Substitutions in a nanobody against a DUF1064 protein

The target is a bacterial DUF1064 domain-containing protein.

Target sequence: MVKREGVDRMLALGRLKTGEMNKTEAAYAERLRALQSAGEIQWHRFEGLKLRLADNTFYTPDFAVMAADGVMECHEVKGHWQDDARAKIKIAAAMYPFRFIAVKVRRKRDGGGWEVEEF

Starting nanobody, numbered sequentially along the chain: QVQLQESGGGLVQPGGSLRLSCAASGFISIIGVMSWVRQAPGEGREWVSSIDSGVGSTYYADSVKGRFTIARDNVKNTLYLLMDSLKSDDTAVYYCAKSNTENPYDRDYKYWGQGTQVTVSS

In silico complex, binder last:
Amino acid sequence: MVKREGVDRMLALGRLKTGEMNKTEAAYAERLRALQSAGEIQWHRFEGLKLRLADNTFYTPDFAVMAADGVMECHEVKGHWQDDARAKIKIAAAMYPFRFIAVKVRRKRDGGGWEVEEF
Amino acid sequence: QVQLQESGGGLVQPGGSLRLSCAASGFISIIGVMSWVRQAPGEGREWVSSIDSGVGSTYYADSVKGRFTIARDNVKNTLYLLMDSLKSDDTAVYYCAKSNTENPYDRDYKYWGQGTQVTVSS
Repeated sequence: MVKREGVDRMLALGRLKTGEMNKTEAAYAERLRALQSAGEIQWHRFEGLKLRLADNTFYTPDFAVMAADGVMECHEVKGHWQDDARAKIKIAAAMYPFRFIAVKVRRKRDGGGWEVEEF
Repeated sequence: QVQLQESGGGLVQPGGSLRLSCAASGFISIIGVMSWVRQAPGEGREWVSSIDSGVGSTYYADSVKGRFTIARDNVKNTLYLLMDSLKSDDTAVYYCAKSNTENPYDRDYKYWGQGTQVTVSS
């Protein structure tokens, strides 16, 4: 018999856990792991940076990535393109000396893999 | 803005070798496919070779297999085409190009270089 301490366990185990990847983010993490093993990037971390954009306004890119040339990159994984997410990326790209990209998984009928937009 | 810049072209005798380089002037993501495309005088553009992200799988047109080698240096952010056993039919302007999708058969390139001339003649 499983003992539950009310809603706490459900919240701690479910979609509300900080730092837990959704399915698409997990797939991209596997891609980044392969790139790192091949020496194409130096390092990556899910939600590894939290960027201040203004007072009480923050942006946490899905992945922090150290490129092979030593420049920090921020990669945002998108299930579909939304203009509000793009606004935060554009603001961060103007404020920080990092590289910013968004990536979207492509449907298999469209050739599969990832599609990228640089900011 | 991002510009790709090719170098290393020149005049070479048949059977000779050249190494082409392609450097980016700005940020280009490693995600996607980097390619070499050539254009002979009076002809359309012909895909030559591609290298994808990740483990760097390489792809070649039948006309260059075994003679050309594509390679990438991610520390220098430079793409190379090593051309051996050059023939007169290889005479063309060679362009570096990049797509922003990971399909190595997709020829819809987002970035293009200005080209470097390779001339193979006696």

Every structure and outcome here is a computed prediction, not a laboratory measurement.

The first candidate carries G54E in CDR2, where the glycine only grazes target Arg31, Leu35, Ala38 and Glu40. Binding with G54E is predicted to worsen. The glutamate rests against target Arg31 without forming a salt bridge, and its charge may be unwelcome near target Glu40. Glycine stays.

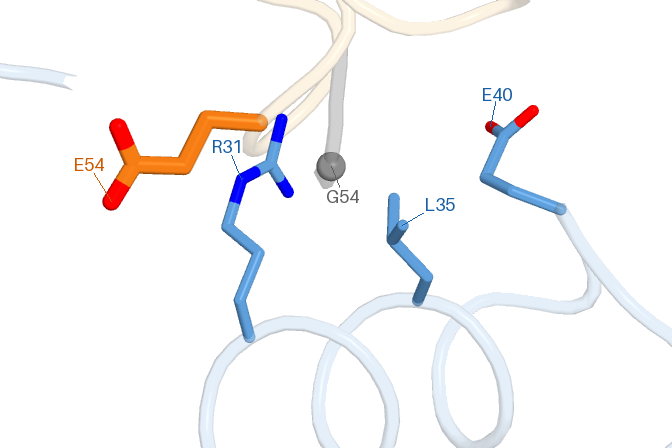
G54E beside target Arg31, Leu35 and Glu40, with the old side chain gray, the new one orange and target residues blue. The close-ups each come from a single predicted structure, whose polar contacts are dashed; the text counts only contacts that most of the models share.

I31V shortens a CDR1 isoleucine that lies against target Val116. The predicted change in binding is a decrease. Valine touches target Trp114 and Val116, but binder Ser29 loses its backbone hydrogen bond to target Glu118, suggesting that the loop shifts around the smaller side chain. Isoleucine stays.

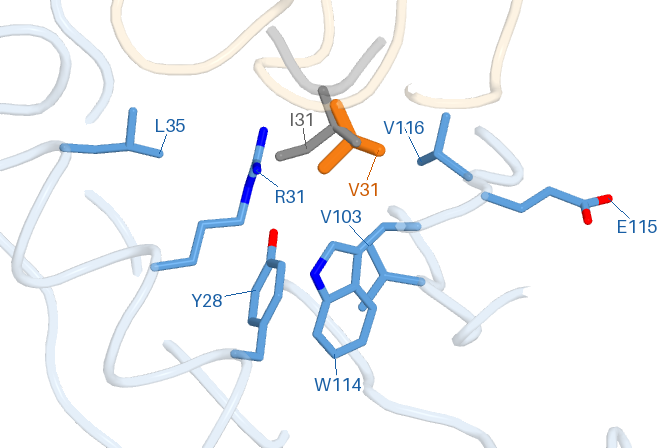
I31V among target Tyr28, Trp114 and Val116.

Next comes F27E/S29V/N100M/K110R. In CDR1, Phe27 contacts target Glu73, Arg99, Ile101 and Glu118, and the Ser29 backbone bonds to that same Glu118. In CDR3, Asn100 pairs backbones with target Val116, and Lys110 forms a salt bridge with target Glu118. Relative to the best design so far, modelled binding deteriorates sharply. No reliable pose emerges, so the set is dropped without blame falling on any one substitution.

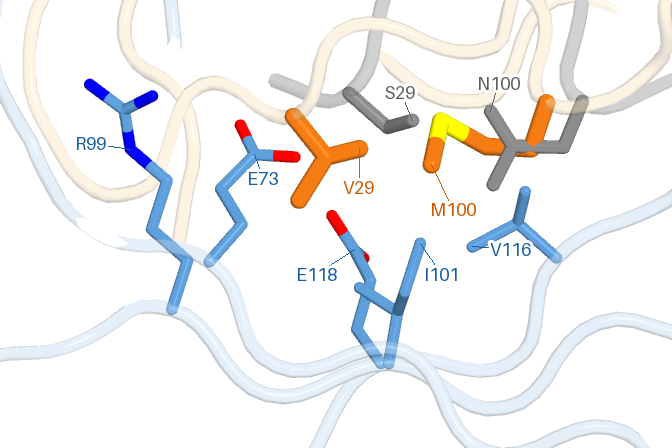
N100M and S29V near target Ile101, Val116 and Glu118.

I31F puts an aromatic ring in place of the isoleucine touching target Val116. Binding is expected to worsen greatly. The nanobody's placement becomes uncertain, so crowding by the ring is only a plausible guess.

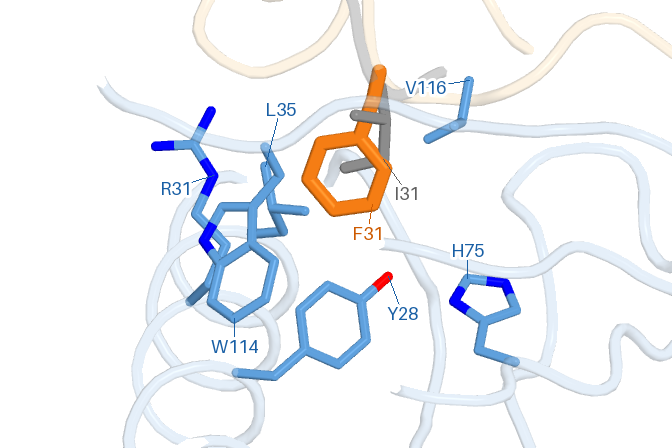
I31F among target Tyr28, Leu35, Trp114 and Val116.

S53P replaces a CDR2 serine that hydrogen-bonds to target Arg31. The computed effect is an increase in binding. Proline gives up that bond and only brushes target Glu40, while binder Asp52 gains a salt bridge to target Arg31. The rigid ring may hold the loop in a favorable shape. S53P is carried forward.

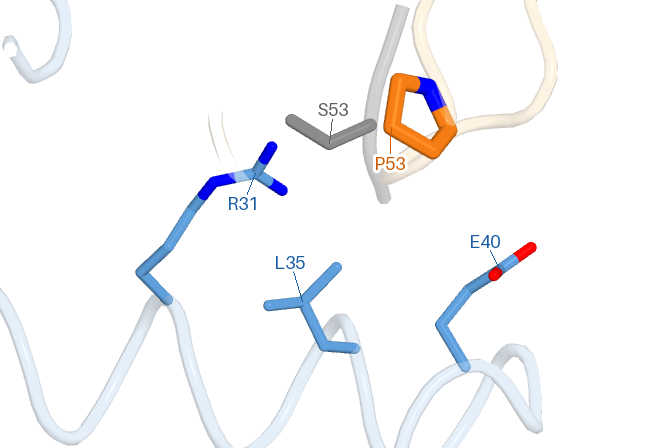
S53P beside target Arg31, Leu35 and Glu40.

I30R introduces a positive charge where a CDR1 isoleucine leans on target Glu40. Against the best design so far, predicted binding deteriorates sharply. Arginine forms a salt bridge and a hydrogen bond with that glutamate, but the bridges from binder Arg72 to target Glu40 and binder Asp52 to target Arg31 disappear. In this setting the new pairing may displace more than it adds, and it is set aside.

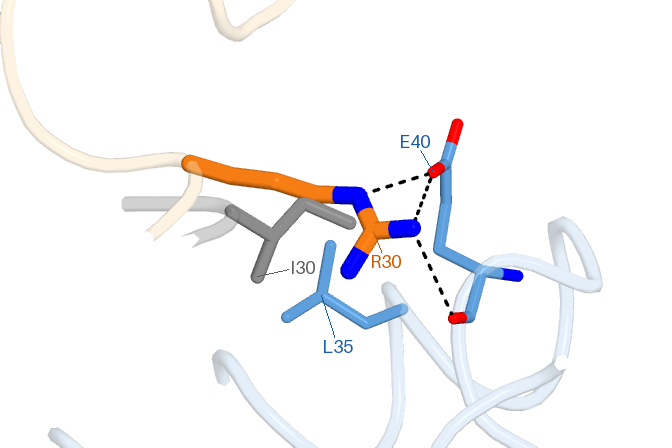
I30R beside target Leu35 and Glu40.

I31K swaps the isoleucine against target Val116 for lysine. Binding with I31K is predicted to be far weaker. There is no dependable pose to inspect, though a charge probably suits this hydrophobic spot poorly.

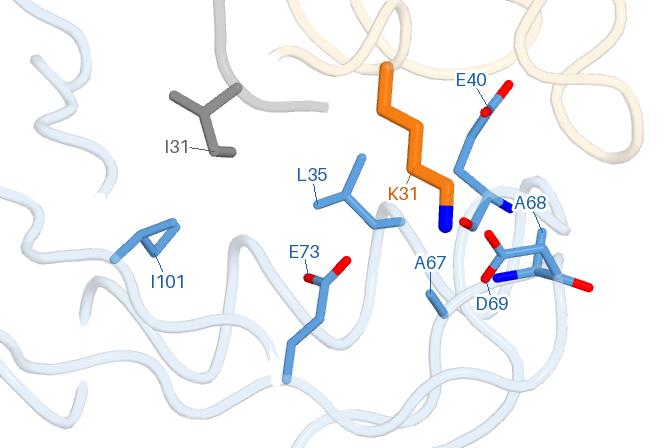
I31K, laid onto the earlier design's pose, with target Leu35, Glu40, Glu73 and Ile101.

I30M exchanges the branched side chain on target Glu40 for a flexible methionine. The modelled change is a large decrease in binding. The complex cannot be placed with confidence, leaving the cause unexplained.

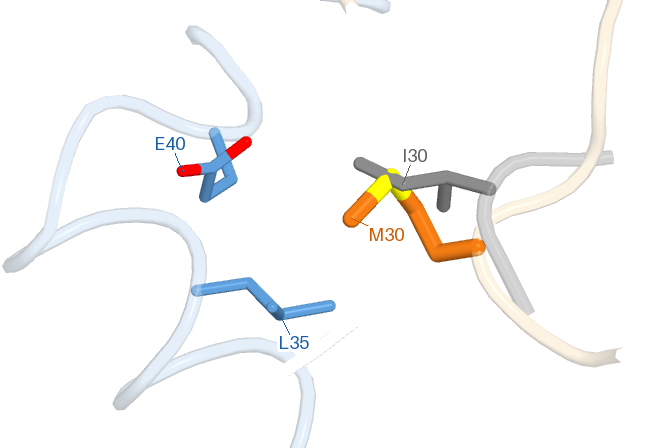
I30M beside target Leu35 and Glu40.

D52I removes the CDR2 aspartate that pairs with target Arg31. Relative to the best design so far, predicted binding improves greatly. Isoleucine hardly reaches the arginine, but the backbone of binder Pro53 now hydrogen-bonds to it, and binder Asn100 bonds to target Glu118. The benefit may therefore be indirect, through better seating of the loops. D52I joins S53P.

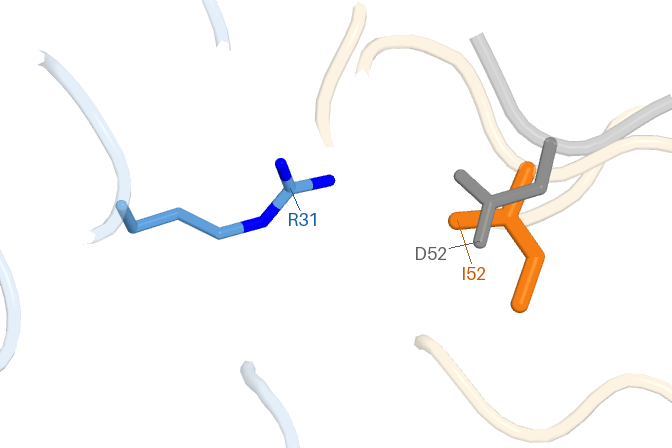
D52I beside target Arg31.

I31L/V55G/T101N/E102D spans all three loops. Binder Ile31 touches target Trp114 and Val116, binder Val55 skims target Arg31, and binder Thr101 meets target Arg106. Binder Glu102 pairs with target Arg31 and bonds to the backbone of target Trp114. Binding with this set is predicted to worsen greatly. The aspartate preserves the glutamate's contacts, and the glycine and asparagine add hydrogen bonds. However, the leucine trades target Trp114 for Tyr28, and binder Phe27, Arg72 and Asn74 each lose a contact. These losses may outweigh the gains, but no single cause is isolated, and the set is dropped.

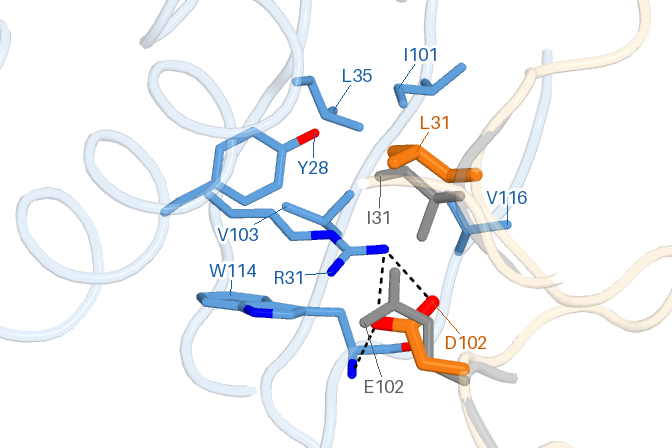
E102D and I31L near target Tyr28, Arg31, Trp114 and Val116.

F27H changes the ring lying across target Glu73, Arg99, Ile101 and Glu118. The computed result is a large decrease in binding. Histidine makes only glancing contact, and neighboring CDR1 packing loosens. This surface seems to need the larger, less polar phenylalanine.

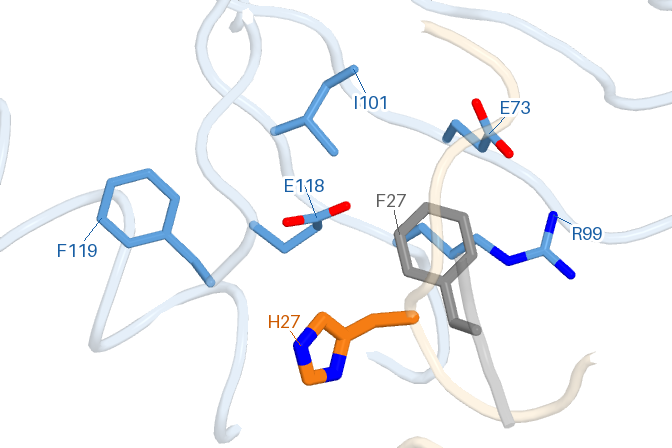
F27H among target Glu73, Arg99, Ile101 and Glu118.

Another candidate combines I30R/V55L/N100L/N103D. Binder Ile30 rests on target Leu35 and Glu40, and binder Asn100 bonds to target Val116 and Glu118. Binder Val55 and Asn103 scarcely reach target Arg31 and Arg106, respectively. Compared with the best design so far, modelled binding improves. The new Arg30 and Asp103 form salt bridges with target Glu40 and Arg106, respectively. Binder Leu55 settles against target Arg31, and binder Leu100 keeps the backbone pairing with target Val116, though binder Lys110 loses its salt bridge. Since I30R fared poorly alone, its effect may depend on D52I, or its companions may offset it. All four are kept, with none credited individually.

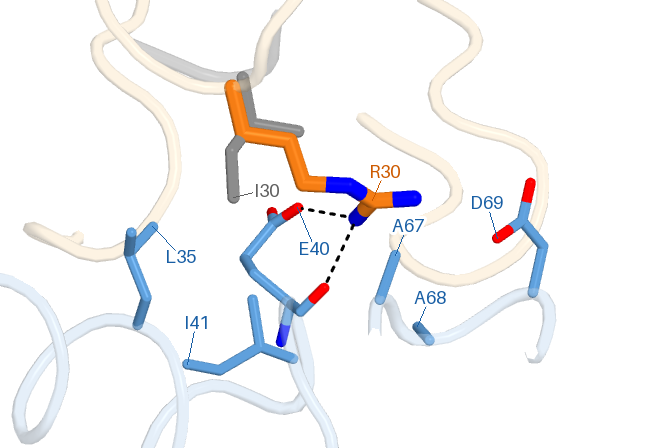
I30R near target Leu35, Glu40 and Asp69.

S29T adds a methyl group to the serine that touches target Ile101 and hydrogen-bonds to target Glu118. Binding with S29T is expected to worsen. Threonine loses those contacts and lies against target Arg99, which also ends up close to the like charge of binder Arg30. The branch may push the loop out of position, and serine stays.

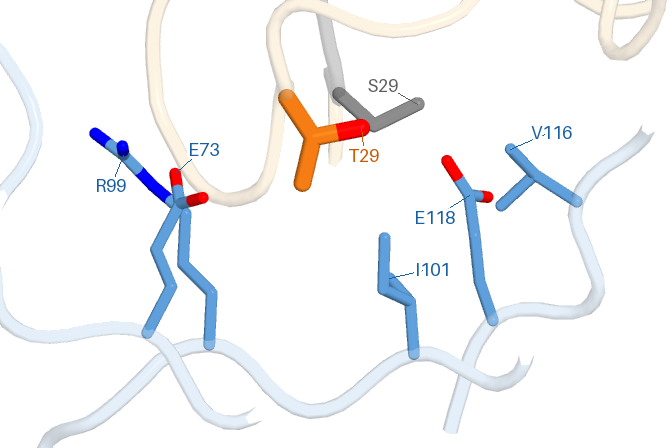
S29T near target Arg99, Ile101 and Glu118.

T101S trims the CDR3 threonine resting on target Arg106 and Glu115. Essentially no change in binding is predicted. Serine hydrogen-bonds to the arginine, which may make up for the lost packing. Threonine is retained.

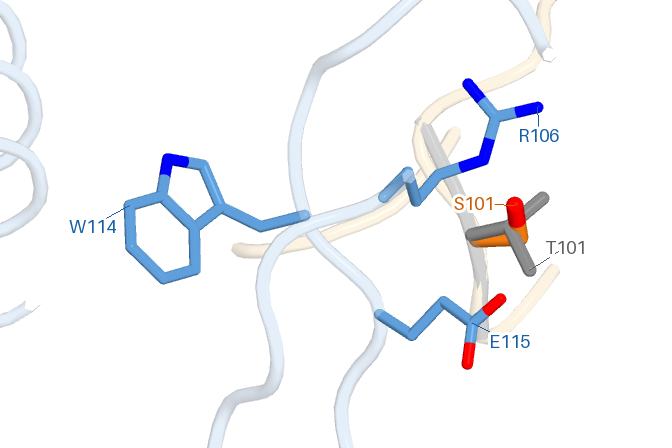
T101S beside target Arg106, Trp114 and Glu115.

I52Y enlarges the CDR2 residue that just brushes target Arg31. Relative to the best design so far, computed binding deteriorates sharply. Tyrosine finds no consistent partner on the target, and binder Pro53 and Ile31 both lose their contacts with that arginine. Its bulk probably disturbs the seating of the loops.

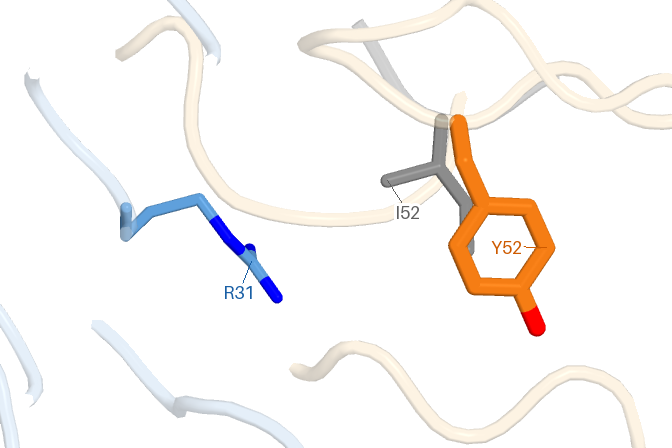
I52Y beside target Arg31.

The best design overall carries I30R/D52I/S53P/V55L/N100L/N103D. It has a confidently modelled interface and is predicted to bind far better than the start.

Final sequence: QVQLQESGGGLVQPGGSLRLSCAASGFISRIGVMSWVRQAPGEGREWVSSIIPGLGSTYYADSVKGRFTIARDNVKNTLYLLMDSLKSDDTAVYYCAKSLTEDPYDRDYKYWGQGTQVTVSS

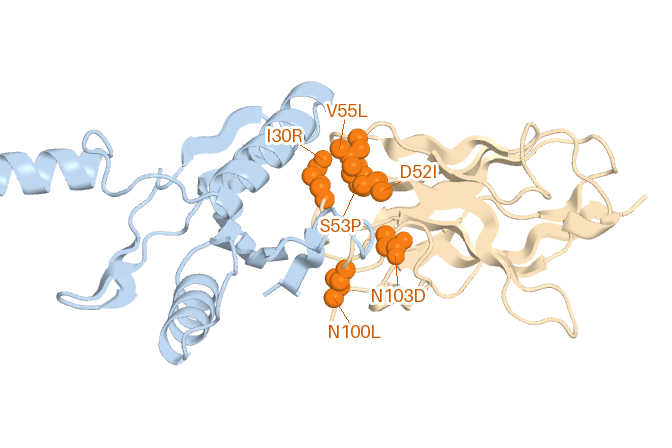
The final complex, with the target pale blue, the binder pale orange and side chains that differ from the start as orange spheres.

In CDR1, the predictions favor Phe27 against target Arg99 and Ile101, a small Ser29 bonding to target Glu118, and Ile31 on target Trp114 and Val116. Smaller, aromatic and charged replacements for that isoleucine all fare worse. In CDR2, they favor an aliphatic Ile52, a rigid Pro53 and Gly54 near target Arg31, apparently more for loop shape than for side-chain contact. Tyrosine at position 52 and glutamate at 54 are best avoided.

In CDR3, the favored design pairs the backbone at positions 100 and 102 with target Val116 and Trp114, and accepts threonine or serine between them. Complementary charges surround this pairing: binder Glu102 meets target Arg31, binder Asp103 meets target Arg106, and binder Lys98 meets target Glu118. Binder Arg30 and Arg72 share target Glu40, although the binder's Arg30, Leu55, Leu100 and Asp103 are supported only as a group. Above all, the predictions favor keeping the loops seated together, since a new salt bridge or hydrogen bond may not repay the contacts lost around it.